Q: A phenylalanine sits among acidic residues on one helix of this target, a response regulatory domain-containing protein from Xanthomonadaceae.

The target sequence is: MKPIRILLIEDNSTDAELIGFELEDAGIHCELVRVELRQELETALERHDWTLAICDSRLPGLGGEDAFALIRQTLPQLPVLFCTGGETDPESPLATTISQAHGHISKDCLSELVPAILKLRLF

The starting design, an 83-residue minibinder, is: SSEEERRRLRELEEAVQERVYAAADEEVQRRGFTRSLRRRILEVFHDARQAARALLRRRGLEQFERDVDEVARPYEERIAALQ

The two are predicted to dock like this:
């Protein structure tokens, strides 16, 4: 079986580690690769063996809208789940971007992460 | 200003995190460090950070030491109460 490789766009090491715990505790055997900056994301997107991208909506120097657009432009077949903290204004452009993604999980409810991944039927 | 508000929020988040970290360090010294304890501590850090942001949205930031105490105290207690 091909290993699951997940691209995590997340600048907070606590949140990244919590996401890793959630995947591991659910028995998802995967390689989780974190990027924090636009240039790191651009480099990561040169690979074509990603199964899924998990994206925060608030990153220093790289908004979630911009990260999503870059993923869609470069690897349009790569599924994207937003995993965000706090509330998003439902009338904002960010809310529109999140609605275009393959799903959205709150960091306050990480137990929903694995069900959302499984719903995508990627493995 | 928006820039000043962001600076004040960052200062609050940092101060809250330092207090919760101090409580977590005491708990680790008492019980030792395990994967399960680390996960639970990280969850408290996350929740405390979100509570600081929620305080700003709810009423704004008023007095630094009072705001730090209001936000941090419940999470220090959660650390102390971990099983």
């Amino acid at each position: 079986m091909k290993p699951i490789r997940i691209l995590l766009i997340e600048d907070n090491s606590t949140d990244a580690e919590l996401i890793g715990f959630e995947l591991e505790d659910a028995g998802i055997h995967c390689e989780l690769v974190r990027v924090e900056l636009r240039q790191e994301l651009e480099t990561a997107l040169e690979r074509h063996d990603w199964t899924l991208a998990i994206c925060d909506s608030r990153l220093p120097g790289l908004g979630g809208e911009d990260a999503f657009a870059l993923i869609r432009q470069t690897l349009p077949q790569l599924p994207v789940l937003f995993c965000t903290g706090g509330e998003t204004d439902p009338e904002s452009p960010l809310a529109t971007t999140i609605s275009q993604a393959h799903g959205h999980i709150s960091k306050d409810c990480l137990s929903e992460l694995v069900p959302a991944i499984l719903k995508l039927r990627l493995f | 200003s928006s820039e000043e508000e962001r600076r004040r929020l960052r200062e609050l988040e940092e101060a809250v995190q330092e207090r919760v970290y101090a409580a977590a360090d005491e708990e680790v010294q008492r019980r030792g460090f395990t994967r399960s304890l680390r996960r639970r501590i990280l969850e408290v850090f996350h929740d405390a950070r979100q509570a600081a942001r929620a305080l700003l949205r709810r009423r704004g930031l008023e007095q630094f030491e009072r705001d730090v105490d209001e936000v941090a105290r419940p999470y220090e207690e959660r650390i102390a109460a971990l099983q």

How do they meet?

A: Structures and outcomes here are computed rather than measured, with each effect drawn from a comparison of predicted interfaces. On binder helix 2, R35 and R39 flank that phenylalanine, target F21, and form salt bridges with target E22, E24 and D25. Binder R38 pairs with target E17, L42 lies against the target helix, and H46 and R49 both reach target D15.

Q: What do R35→T and L42→Y, both in helix 2, do?

A: Together they are predicted to weaken binding. Binder R35 ordinarily bridges to target E24 and D25, while L42 nestles against target T14, E17, L18 and F21. The mutant cannot be placed reliably; lost charge, added bulk or both may be responsible.

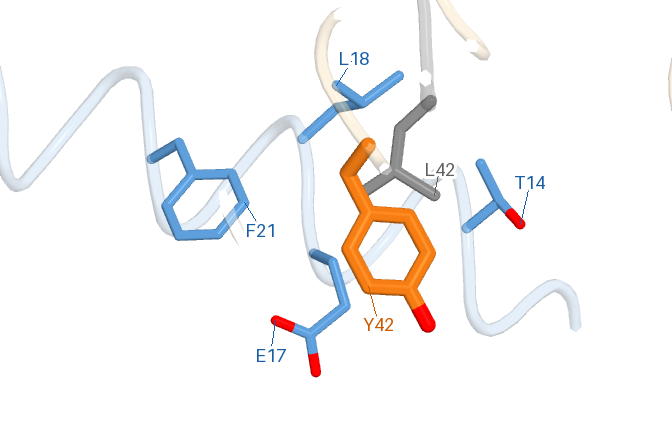
L42→Y beside target T14, E17, L18 and F21, with the old side chain gray, the new one orange and target residues blue. These views use one predicted model apiece and draw its polar contacts as dashes; the text follows the consensus of the predictions, so the two can differ.

Q: And binder D25→V, in helix 1?

A: Predicted binding is greatly improved, making this the incumbent, the design that further edits build on. Neither side chain holds a target contact. However, binder H46 trades its hydrogen bond to target D108 for one to the K107 backbone and meets target L18, while binder Q50 takes up D108. Valine may act indirectly, by adjusting how the binder's helices settle.

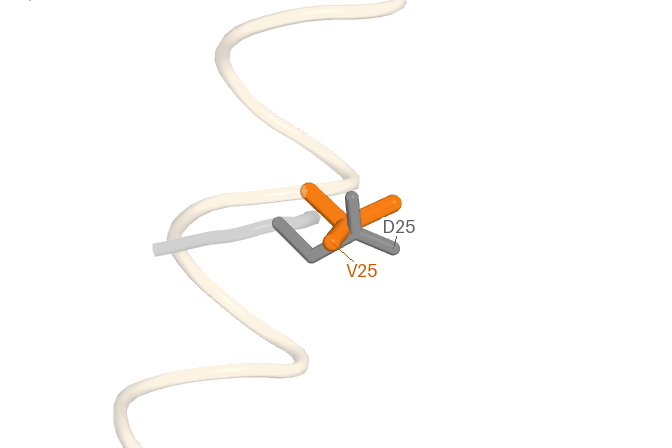
Binder D25→V, with no target residue near enough to draw.

Q: What about R39→Q and E43→A in helix 2, with E65→Y in helix 3?

A: The set is predicted to be very damaging. It removes salt bridges from binder R39 to target E22 and D25, and from binder E65 to target R58; E43 only grazes target L18. Lost charge pairing may explain why no dependable pose emerges.

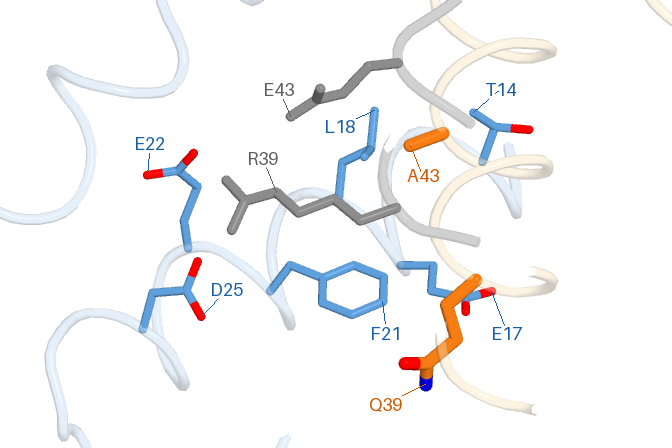
R39→Q and E43→A laid onto the earlier pose, near target L18, F21, E22 and D25.

Q: How does Q50→R, in helix 2, fare?

A: Predicted binding is sharply reduced. The glutamine hydrogen-bonds to target D108 and the G85 backbone. Arginine could in principle pair with the aspartate, but this mutant's placement is uncertain.

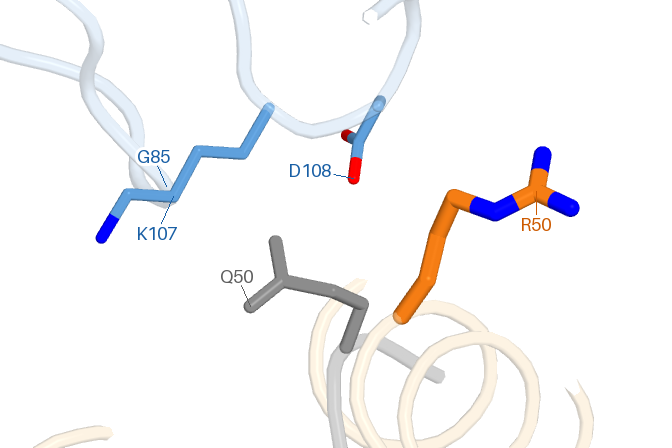
Q50→R beside target G85, K107 and D108.

Q: What of L12→E in helix 1, with T34→N and E62→G in the loops?

A: They are predicted to be advantageous, and all three join the incumbent. None engages the target before or after, although binder R57 now rests against target E87. The contacts single out no edit as the cause.

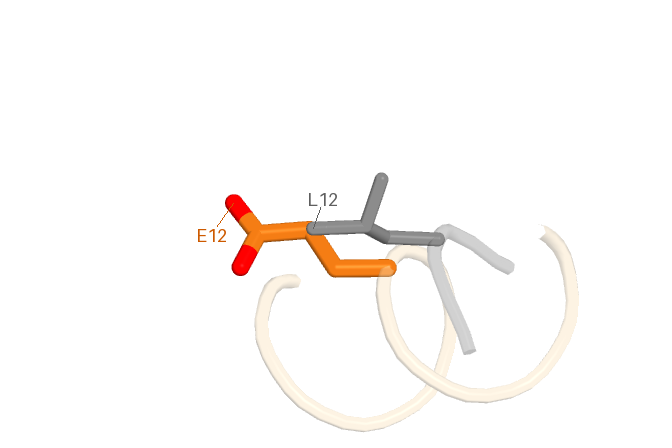
L12→E, with no target residue within drawing range.

Q: Suppose E14→A and V16→I, in helix 1, accompany Q50→R?

A: That is predicted to weaken binding greatly. The helix 1 positions stay off the interface. Binder R50 reaches target D108 but gives up glutamine's bond to G85. Although binder R53 gains a salt bridge to D108, R35 loses target D25 and H46 loses its bond to target D15.

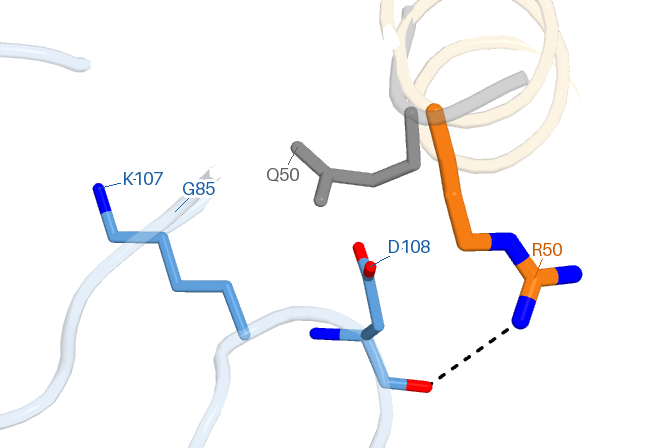
Q50→R with target G85, K107 and D108.

Q: And H46→N, R49→L and R53→S, along helix 2?

A: Predicted binding falls steeply. In the incumbent, H46 touches target D15, L18 and K107, R49 bonds to target N12 and D15, and R53 sits near the like-charged target R58. The mutant has no trustworthy pose, plausibly because D15 loses both partners.

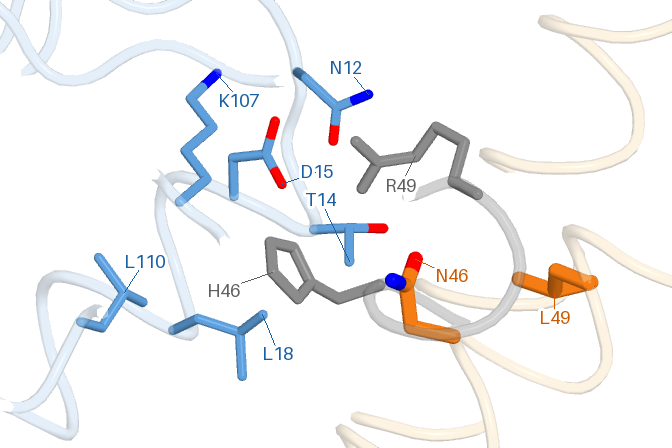
H46→N and R49→L near target N12, D15, L18 and K107.

Q: What happens with F33→P in a loop and E76→L in helix 3?

A: The pair is predicted to be highly damaging, and the pose becomes uncertain. Leucine cannot replace binder E76's hydrogen bonds to target N12 and T14. Binder F33 has no lasting target contact, but proline might distort its loop.

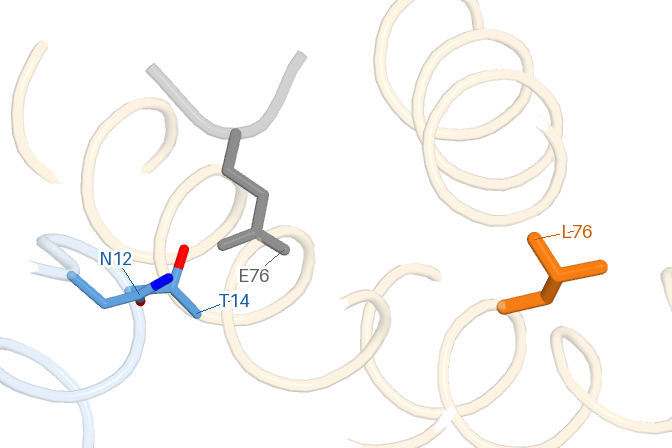
E76→L laid onto the earlier pose, beside target N12 and T14.

Q: How about two tyrosines, L42→Y and E76→Y?

A: Predicted binding is much reduced. Binder Y42 keeps leucine's neighbours and adds target F21. Y76 still hydrogen-bonds to target N12 but merely leans on T14, and binder R49 loses its bond to N12. The extra packing seems not to repay the disturbed polar contacts.

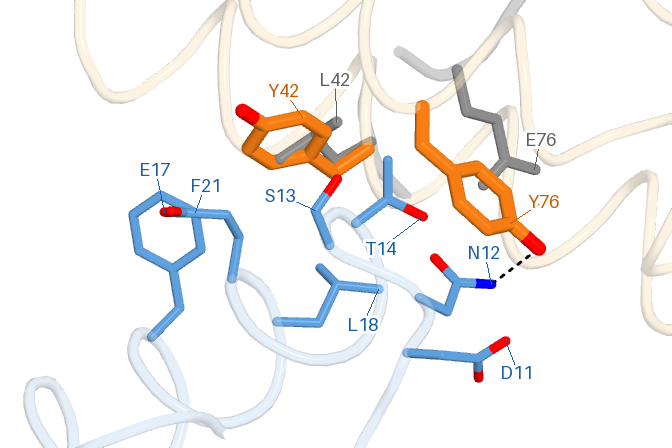
L42→Y and E76→Y near target N12, T14, E17, L18 and F21.

Q: And R35→K with R57→G, at opposite ends of helix 2?

A: These are predicted to weaken binding severely, leaving no clear pose. Lysine keeps the charge but lacks the flat, branched tip that may let binder R35 cover target F21 while bridging E24 and D25. Glycine also removes the side chain touching target E87 and may loosen the helix.

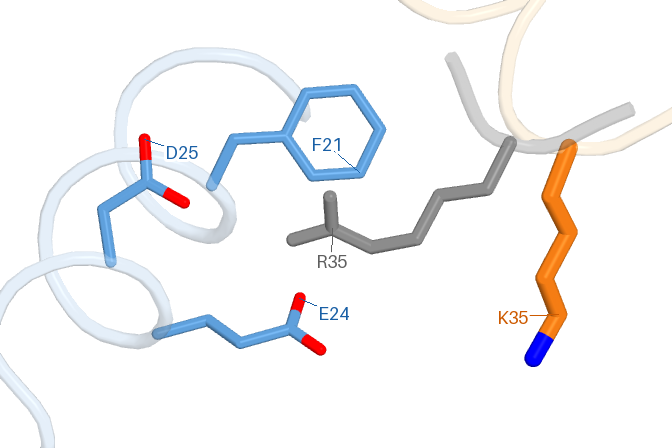
R35→K beside target F21, E24 and D25.

Q: What does L55→E, in helix 2, do alone?

A: It is predicted to be very damaging. Binder L55 has no regular target partner, so contacts do not explain the unsettled pose. A charge there might disrupt the binder's own packing.

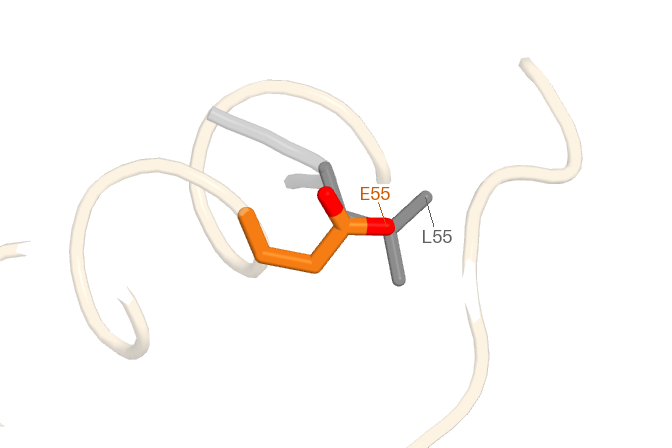
L55→E laid onto the earlier pose, with no target residue near enough to draw.

Q: What about R39→K with R49→L?

A: Predicted binding drops greatly, and placement is unreliable. Binder R39 spans target F21, E22 and D25, while R49 serves target N12 and D15. Lysine may imitate the first poorly, and leucine cannot make the second's polar bonds.

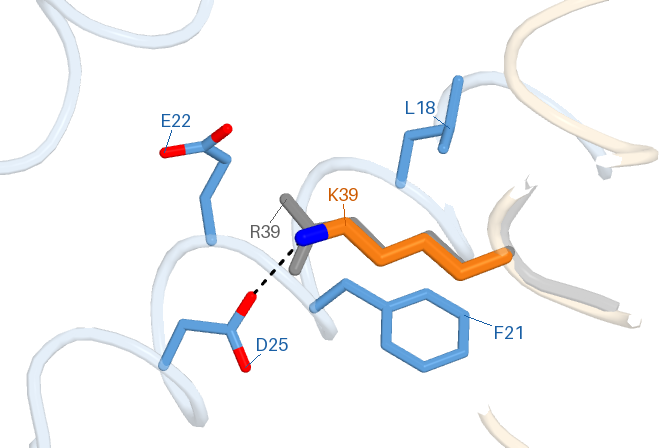
R39→K beside target L18, F21, E22 and D25.

Q: And R39→S with H46→L?

A: This mutant is predicted to bind far more weakly, with no convincing pose. Serine lacks the charge and reach to pair with target E22 and D25, and leucine cannot reproduce histidine's hydrogen bonds to target D15 and K107. Either loss could matter.

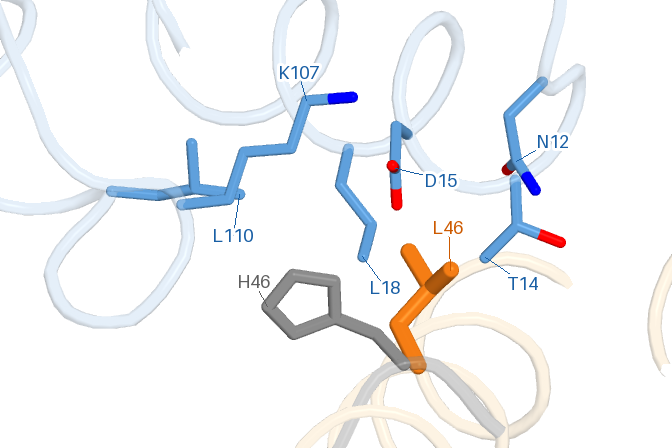
H46→L laid onto the earlier pose, near target D15, L18 and K107.

Q: How does Q50→R alone fare on the present incumbent?

A: It is predicted to be strongly damaging. Arginine lies against target D108 without glutamine's hydrogen bonds. Binder R35, H46 and R49 also lose bonds to target D25, D15 and N12 respectively, suggesting a disturbance along the helix.

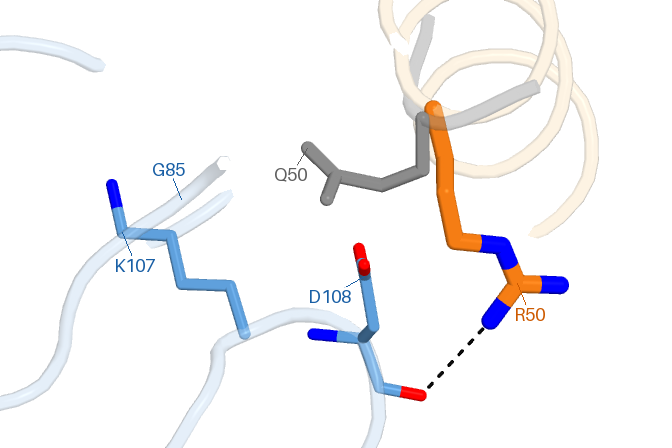
Q50→R near target G85, K107 and D108.

Q: What of Q63→M, in a loop?

A: It is predicted to be tolerated, with binding about unchanged, so the incumbent stays. Neither residue settles against the target.

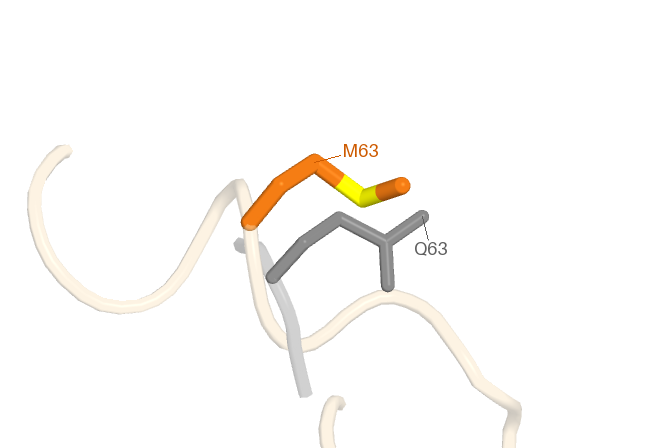
Q63→M, with no target residue close enough to show.

Q: And R53→A with E77→K, in helix 3?

A: Predicted binding is greatly reduced. Alanine removes the like charge near target R58, and lysine drops a faint touch on target S13. Packing against target F21 and T14 grows, but binder R49, Q50 and R57 lose target N12, G85 and E87 respectively. Relieving an apparent repulsion guarantees nothing.

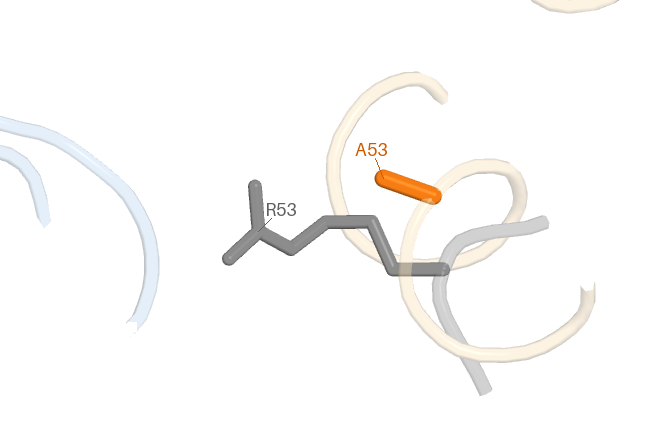
R53→A, with the old binder laid onto the new pose and no target residue near enough to draw.

Q: What about R39→K with R53→W?

A: They are predicted to weaken binding markedly, and no firm pose results. Lysine may fit target F21, E22 and D25 less well than arginine, or tryptophan may crowd the area near target R58.

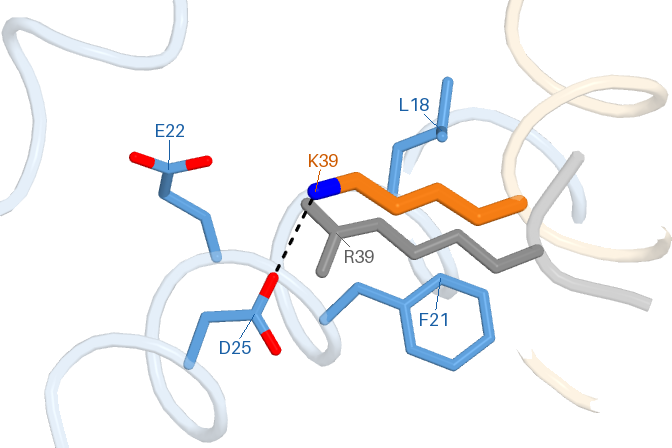
R39→K with target L18, F21, E22 and D25.

Q: And Q17→M, in helix 1, with Q50→R?

A: Predicted binding is improved, and both enter the incumbent. Binder R50 replaces glutamine's hydrogen bonds with packing and a salt bridge to target D108. Binder H46 switches its backbone bond with target K107 for a bond to D108, and R38 meets target F21. Since Q50→R alone is unfavourable on the same incumbent, M17 appears to make the difference, despite having no steady target contact. Whether it helps without R50 is unknown.

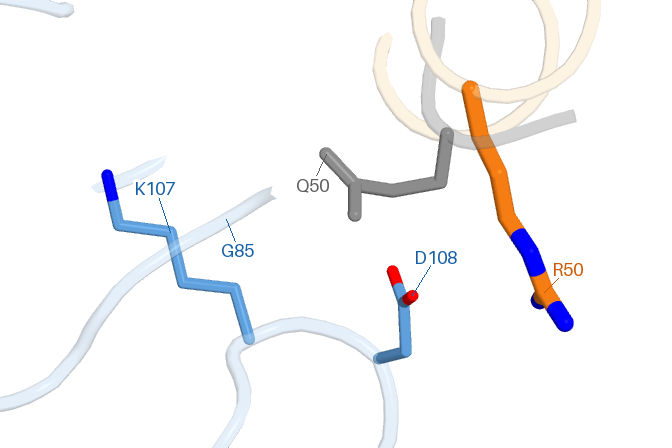
Q50→R alongside target G85, K107 and D108.

Q: What do R19→E in helix 1 and I79→F in helix 3 do?

A: They are predicted to strengthen binding and are carried forward. Neither position engages the target before or after, but binder R73 gains a salt bridge to target E36, perhaps through a shift of helix 3. The edits' shares cannot be separated.

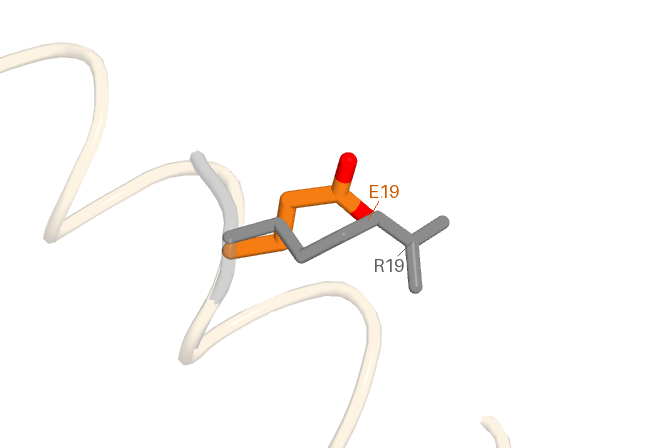
R19→E, with no target residue within drawing range.

Q: Which design comes out best overall?

A: The one carrying L12→E, Q17→M, R19→E, D25→V, T34→N, Q50→R, E62→G and I79→F, with a confidently modelled interface and far better predicted binding than the start.

Its sequence is: SSEEERRRLREEEEAVMEEVYAAAVEEVQRRGFNRSLRRRILEVFHDARRAARALLRRRGLGQFERDVDEVARPYEERFAALQ

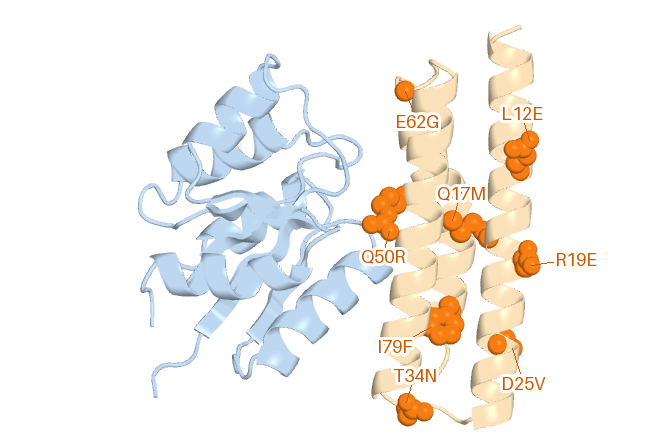
The whole final complex, target pale blue and binder pale orange, with side chains that differ from the start as orange spheres.

Q: So what does this target want from a binder?

A: The predictions favor an arginine-rich helix along its acidic face. Binder R35, R38 and R39 surround target F21 while pairing with target E17, E22, E24 and D25. Binder L42 and H46 supply medium-sized side chains over target L18, and R49 bonds to target N12 and D15. Binder position 50 meets target D108 with glutamine, or with arginine when M17 is present. Helix 3 adds complementary polar groups: D69 for target R58, R73 for target D11 and E36, and E76 for target N12 and T14.

The predictions disfavor replacing binder R35, R39 or R53, tyrosine at 42, and hydrophobic residues at 46, 49 or 76, though all that evidence comes from combined edits. Glutamate at 55 is unfavourable by itself. Every predicted gain includes an edit away from the interface, so the positions supporting the contact helices deserve attention too.